Stepwise substitutions in a nanobody against a DUF7673 family protein

The target was a DUF7673 family protein from Pseudomonadota.

Target sequence: MAHLIEQMAYVGQTPWHGLGNQLSACKSTKGAEALTRLITIAKRDTGQSKRVADFLLSWWNATSCGGFDLTDLWSVDAEIADDMLVVIGLIRETRAYPDTLGTEVHAQFKALVALWRPALCDA

Starting nanobody, numbered sequentially along the chain: EVQLVESGGGTVQPGGSLRLSCEVSGTSAEILSLGWDRQAPGKQRELVATIDSYGGANYADSVKGRFAISRDKDKNTVYLEMNNLKPEDTAVYYCDVLTRSYRSGARRFSWGQGTQVTVSS

The two are predicted to dock like this:
């Protein structure tokens, strides 16, 4: 996870389009840190992990992964809920799916889909 | 039904080169991303390179400057040019695709069966 934060920090000074994988440094530093923490939690095997995965995967594709029940904000630790709010800001500003935000973010979301929605992965 | 067929794997000496090919067929869905993963024995699968529908390429740090992904506009074929190969590149390489249904917007990942690349002296 440390290199994920470093990757996102490098992205913040370049244009979004044409480079394929970038987040704004001013806005994305907090967003990238929150996203990294949420991804880490989503890979665990707890009730909170499931709710965090539901949140992240609704951004990746709600049609195939389901939406996020907003009342699940009551059912996670306050720090997790705060990180979700930061990531909502990131989503609003980037206007992009996670798979377009860089190789590492793409790989992390592929892993989350495989873990929580394996039916969406064909071999 | 999406089908992905990899080819071009083999055994080379360190410093050598290989070109992997993957033909993607059997899909009526939108192709959002094509790419290559690899998995070495005892290691987790890792994403190596992706190419989007506009030709934008992205690479894992471990292969930047040595590998090049490209796509044939006349076919749904994606390539991975692998140069200056190292023993650490030894793995099964899988072609992958991220698709989106035009009708529903639903997304799916699909992988091929893989092609072996072995780098040894």
């Amino acid at each position: 996870m440390a290199h994920l934060i470093e990757q996102m920090a490098y992205v913040g000074q370049t244009p979004w389009h044409g480079l394929g994988n970038q987040l704004s440094a001013c806005k994305s530093t907090k967003g990238a840190e929150a996203l990294t923490r949420l991804i880490t939690i989503a890979k665990r095997d707890t009730g909170q992990s499931k709710r965090v995965a539901d949140f992240l995967l609704s951004w990746w594709n709600a049609t195939s992964c389901g939406g996020f029940d907003l009342t699940d904000l009551w059912s996670v630790d306050a720090e997790i809920a705060d990180d979700m709010l930061v990531v909502i800001g990131l989503i609003r500003e980037t206007r992009a799916y996670p798979d377009t935000l860089g190789t590492e973010v793409h790989a992390q979301f592929k892993a989350l889909v495989a873990l929580w929605r394996p039916a969406l992965c064909d071999a | 039904e999406v089908q992905l067929v990899e080819s071009g794997g083999g055994t080379v000496q360190p410093g050598g080169s290989l070109r992997l090919s993957c033909e993607v067929s059997g899909t009526s869905a939108e192709i959002l991303s094509l790419g290559w993963d690899r998995q070495a024995p005892g290691k987790q699968r890792e994403l190596v390179a992706t190419i989007d529908s506009y030709g934008g390429a992205n690479y894992a740090d471990s292969v930047k400057g040595r590998f090049a992904i490209s796509r044939d506009k006349d076919k749904n074929t994606v390539y991975l040019e692998m140069n200056n190969l190292k023993p650490e590149d030894t793995a099964v390489y899988y072609c992958d695709v991220l698709t989106r249904s035009y009708r529903s917007g639903a997304r799916r990942f699909s992988w091929g069966q893989g092609t072996q690349v072995t780098v040894s002296s």

All structures and binding outcomes here were computed, not measured.

The first design made two substitutions in the binder, N58L in CDR2 and L98K in CDR3, and was predicted to bind far worse than the starting sequence. N58 had only grazed target T103, whereas L98 had packed against target W60 and D99. The variant had no reliable pose, so neither change could be singled out. The starting sequence remained the incumbent, the best design so far.

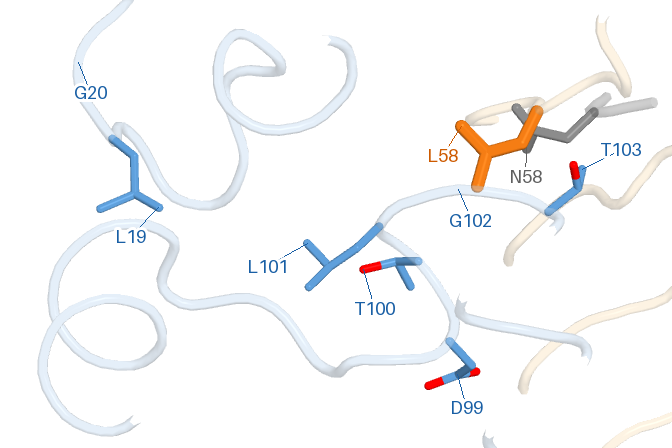
Binder N58L near target T103, with the old side chain gray, the new one orange and target residues blue. These views use one predicted model apiece and draw its polar contacts as dashes; the text follows the consensus of the predictions, so the two can differ.

Following L32D in CDR1, predicted affinity increased. Neither side chain touched the target steadily, so the benefit was probably indirect. The binder shifted, bringing its T50 against target H106 and giving its R107 hydrogen bonds to target W60 and S64, while its L98 left target D99. L32D was carried forward.

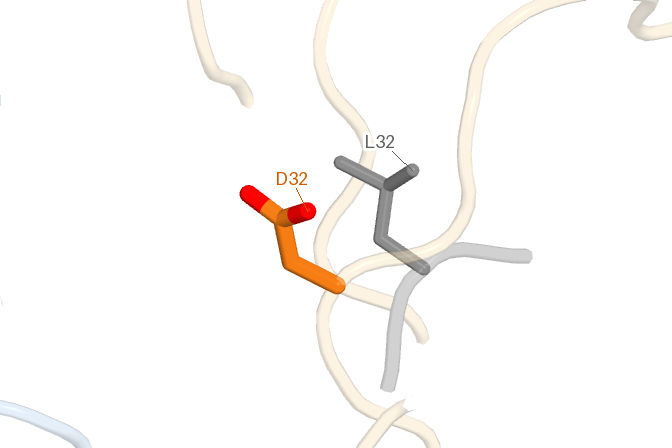
Binder L32D, with no target residue close enough to be drawn.

The sequence containing Y54L and N58W in CDR2 and A106I and R107Y in CDR3 was predicted to bind far more loosely than the incumbent. Y107 still lay against target W60 but lacked arginine's salt bridge to target D99. Although W58 reached target E104 and A107, the pose moved and binder D37 lost its salt bridge to target K110. The missing charge pairs may have outweighed the gains, and the design was dropped.

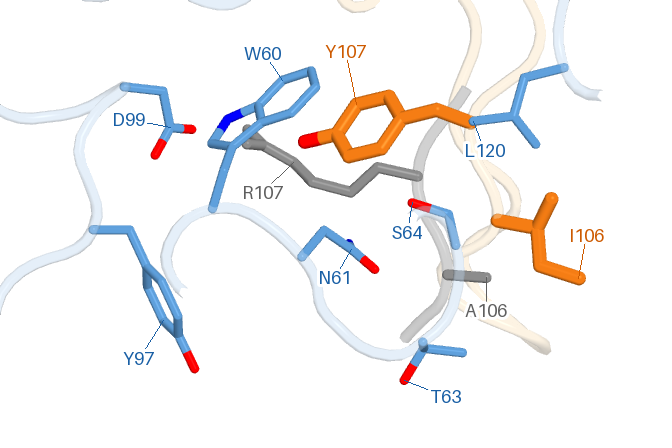
Binder R107Y and A106I among target W60, N61, S64, Y97 and D99.

With E30H and S33I in place in CDR1, predicted binding rose. Position 30 made no steady contact either way, but I33 packed against target D99 and H106, where the smaller serine had only brushed H106. In the shifted pose, binder R100 met target Y97, while binder T50 eased off target H106. Both substitutions were kept, their separate contributions unknown.

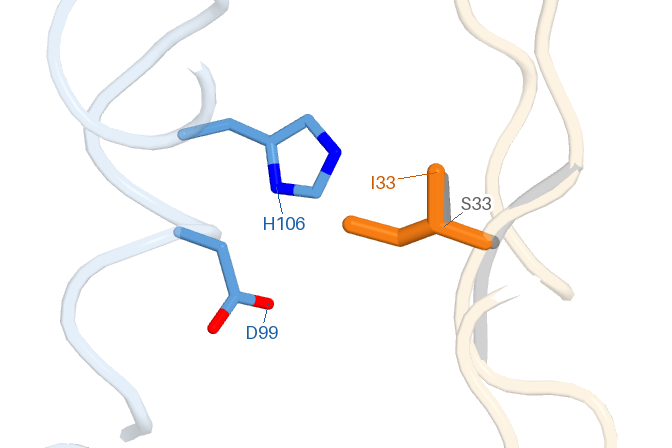
Binder S33I beside target D99 and H106, with the old binder laid onto the new pose.

The variant with T50H and N58T in CDR2 and L98W and R108N in CDR3 was modelled as a far worse binder and was discarded. L98 had rested on target W60, and R108 had formed a salt bridge with target D122. No dependable pose emerged, but tryptophan may have crowded the first site, and neutral asparagine could not have supplied the charge at the second.

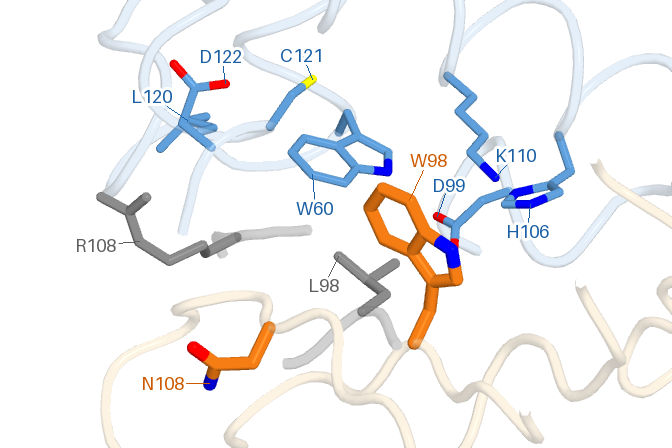
Binder L98W and R108N with target W60, D99, L120 and D122.

Computed affinity decreased sharply from the incumbent's following T50R in CDR2 and S104Y, A106N and S110F in CDR3. The original residues had touched the target only lightly, T50 near target T103 and H106. Every replacement was larger, so crowding was plausible, though the variant could not be placed well enough to tell. The incumbent stood.

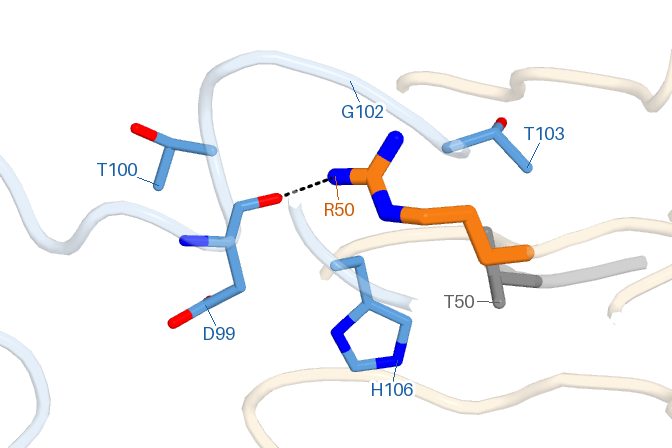
Binder T50R near target D99, T103 and H106.

The sequence containing N58L and Y59N in CDR2 and R107H and F109R in CDR3 was expected to bind far more loosely and was set aside. Its pose was uncertain. In the incumbent, R107 paired with target D99, and F109 nestled among target W60, H106, K110, V113 and C121. Putting a positive charge into that largely nonpolar pocket, beside a lysine, may have been part of the cost.

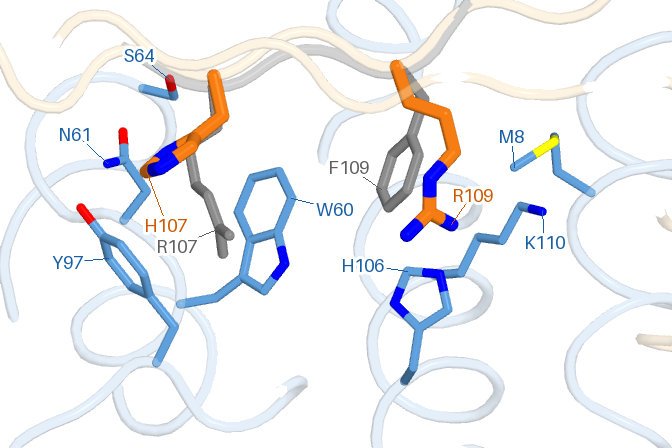
Binder R107H and F109R, laid onto the earlier pose, with target W60, Y97, H106 and K110.

With F109Q alone in place, predicted binding fell. Glutamine preserved the backbone hydrogen bonds to target L120 and D122 and still touched target W60 and K110, but no longer packed on target H106, V113 or C121. Binder I33 also lost its packing on target D99. This isolated change suggested that the aromatic ring mattered beyond the backbone pairing, and F109 stayed.

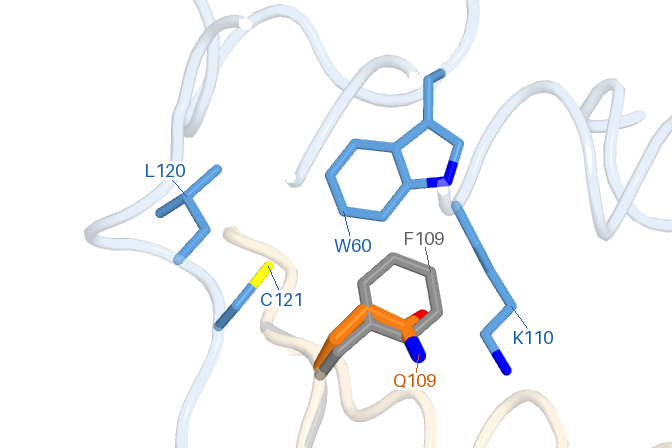
Binder F109Q with target W60, K110, L120 and C121, the old binder laid onto the new pose.

The design combining I33S in CDR1 with L98Q, R100E and G105M in CDR3 was predicted to bind far worse. Q98 added a hydrogen bond to target D99, but S33 gave up isoleucine's packing and E100 lost contact with target Y97. M105 retained a backbone hydrogen bond to target N61. The new polar contact apparently could not offset the other changes, and none was kept.

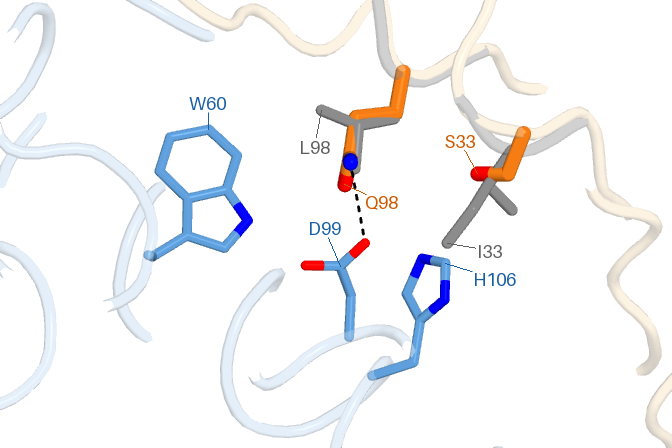
Binder L98Q and I33S beside target W60, D99 and H106.

Following I33V in CDR1, N58S in CDR2, and R108G and F109Y in CDR3, modelled affinity decreased greatly. No trustworthy pose was found. Glycine removed the side chain that had paired with target D122, and tyrosine added a hydroxyl that the phenylalanine pocket may not have accommodated. The incumbent was unchanged.

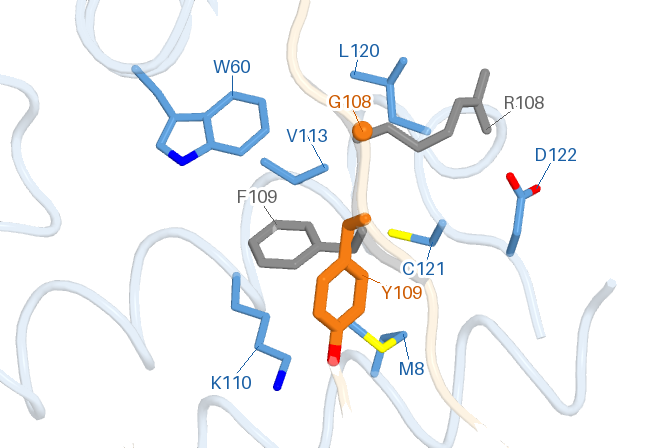
Binder F109Y and R108G, laid onto the earlier pose, with target W60, V113, L120 and D122.

The sequence containing N58Q in CDR2 and D96W, A106Q and R108L in CDR3 was computed to bind far more loosely and was rejected. D96 and R108 had formed salt bridges with target K110 and D122, respectively. Their hydrophobic replacements could form neither, a likely penalty, although the new pose was unresolved.

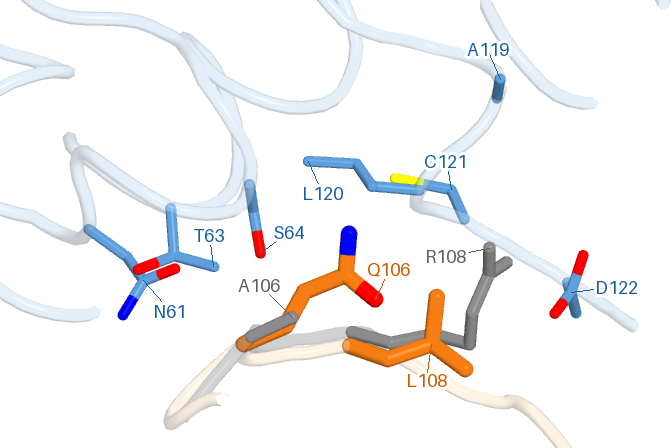
Binder R108L and A106Q, laid onto the earlier pose, with target S64, A119, L120 and D122.

With G56R and N58D in CDR2 and R100Q and A106I in CDR3, predicted binding rose. D58 packed on target T103 and hydrogen-bonded to its side chain and backbone, and Q100 added a hydrogen bond to target Y97. R56 made no steady contact, and I106 only light ones. The new bonds may have outweighed the loss of those from the binder backbone to target N61. This design became the incumbent.

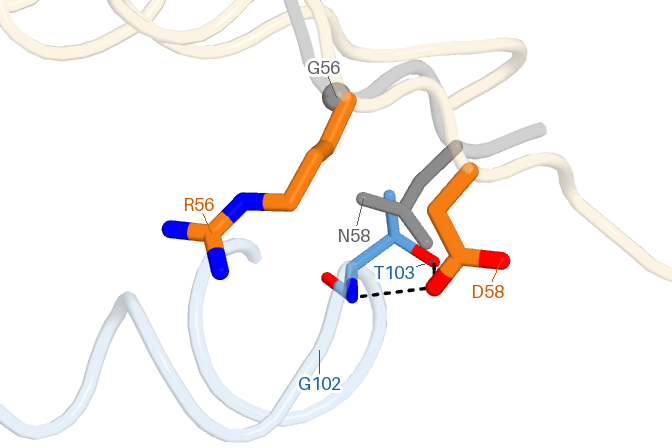
Binder N58D and G56R near target G102 and T103.

The variant carrying S28T and I33S in CDR1 and A57P and D58G in CDR2 was predicted to bind better than that incumbent. The contacts did not explain this: G58 surrendered the bonds to target T103, S33 merely skimmed target H106, and positions 28 and 57 had no steady contact. Proline and glycine might have favored a useful loop shape. All four substitutions were carried forward.

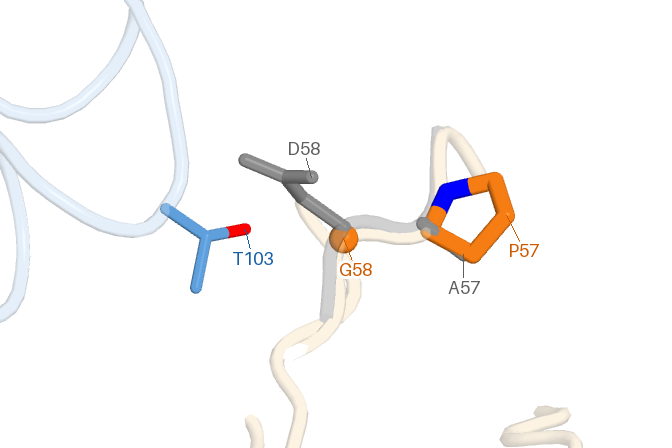
Binder D58G and A57P near target T103, with the old binder laid onto the new pose.

Expected affinity decreased steeply following S104Q, G105N, R107H and R108K in CDR3, so the incumbent held. The arginines had bridged to target D99 and D122 and hydrogen-bonded to the target backbone at W60 and A119. Histidine's shorter, mostly neutral side chain and lysine's lack of a guanidinium group may have weakened this network, but no clear pose was available to check.

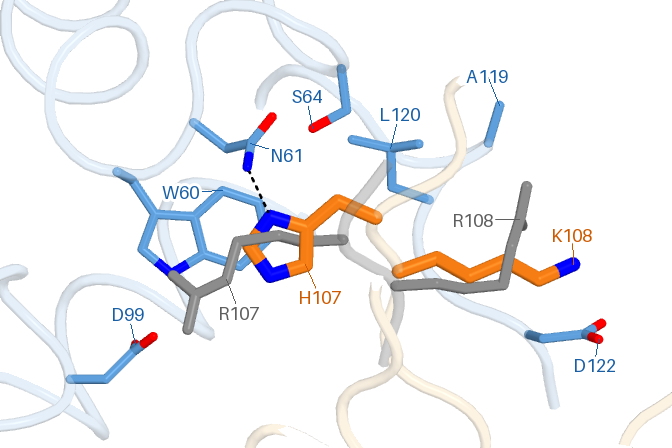
Binder R107H and R108K with target W60, D99, A119 and D122.

With G105R in place in CDR3, predicted binding stayed about level. Glycine had lightly touched target N61, T63 and S64, and arginine packed on target T63. That contact seemed to add little, and the substitution was not adopted.

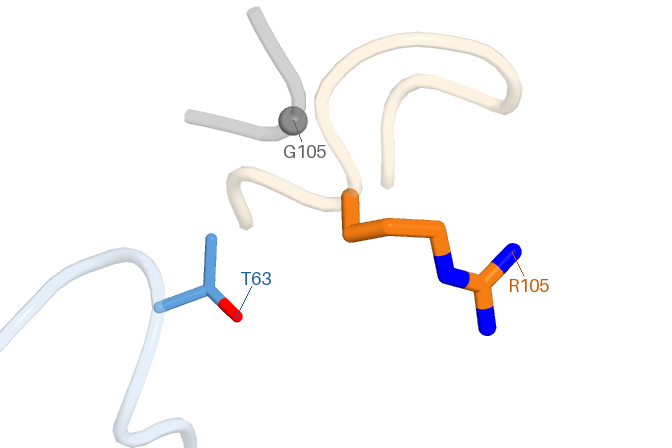
Binder G105R beside target T63.

The Y59G variant, altered in CDR2, was modelled to bind about as well as the incumbent. Both residues only grazed target T103, although the pose shifted and binder L47 lost its packing on target H106. The ring appeared dispensable for binding, but removing it brought no clear gain, so Y59 stayed.

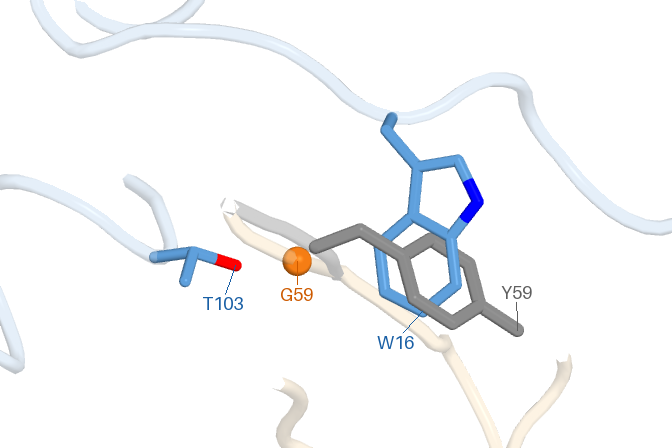
Binder Y59G with target W16 and T103, the old binder laid onto the new pose.

The best design overall carried S28T, E30H, L32D, G56R, A57P, N58G, R100Q and A106I, with position 33 back to serine. It was predicted to bind far better than the starting nanobody, through a confidently modelled interface.

Final sequence: EVQLVESGGGTVQPGGSLRLSCEVSGTTAHIDSLGWDRQAPGKQRELVATIDSYGRPGYADSVKGRFAISRDKDKNTVYLEMNNLKPEDTAVYYCDVLTQSYRSGIRRFSWGQGTQVTVSS

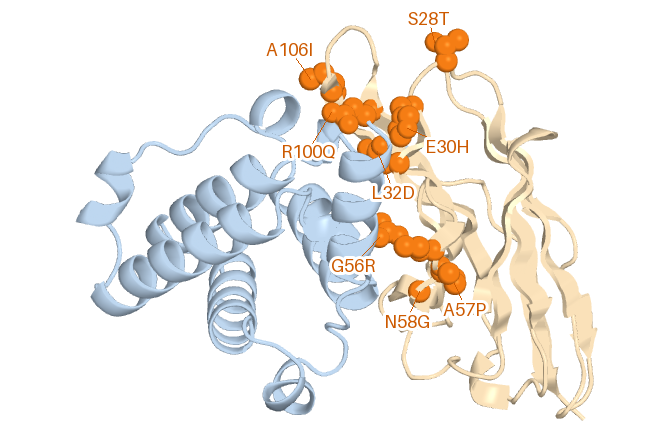
The final complex, with the target pale blue, the binder pale orange and side chains that differ from the start as orange spheres.

The predictions favored preserving the binder's CDR3 core. The clearest case was phenylalanine at 109, filling the pocket around target W60, V113 and C121. Arginines at 107 and 108 complemented target D99 and D122, aspartate at 96 paired with target K110, and leucine at 98 covered target W60, though these were only ever replaced alongside other residues. The binder's framework also contributed, with acidic D37 facing target K110, hydrophobic L47 on target T103, H106 and A107, and aromatic W111 on target K110 and C121.

Predicted gains came from around that core, in CDR1, CDR2 and a group of changes that included a glutamine at 100 able to hydrogen-bond to target Y97. Several retained substitutions had no steady contact at all, and binder positions 59 and 105 each tolerated a large change in size. The predictions therefore favored varying the periphery while avoiding polar replacements for F109, the loss of the core salt bridges, and the addition of bulk at several lightly touching positions at once.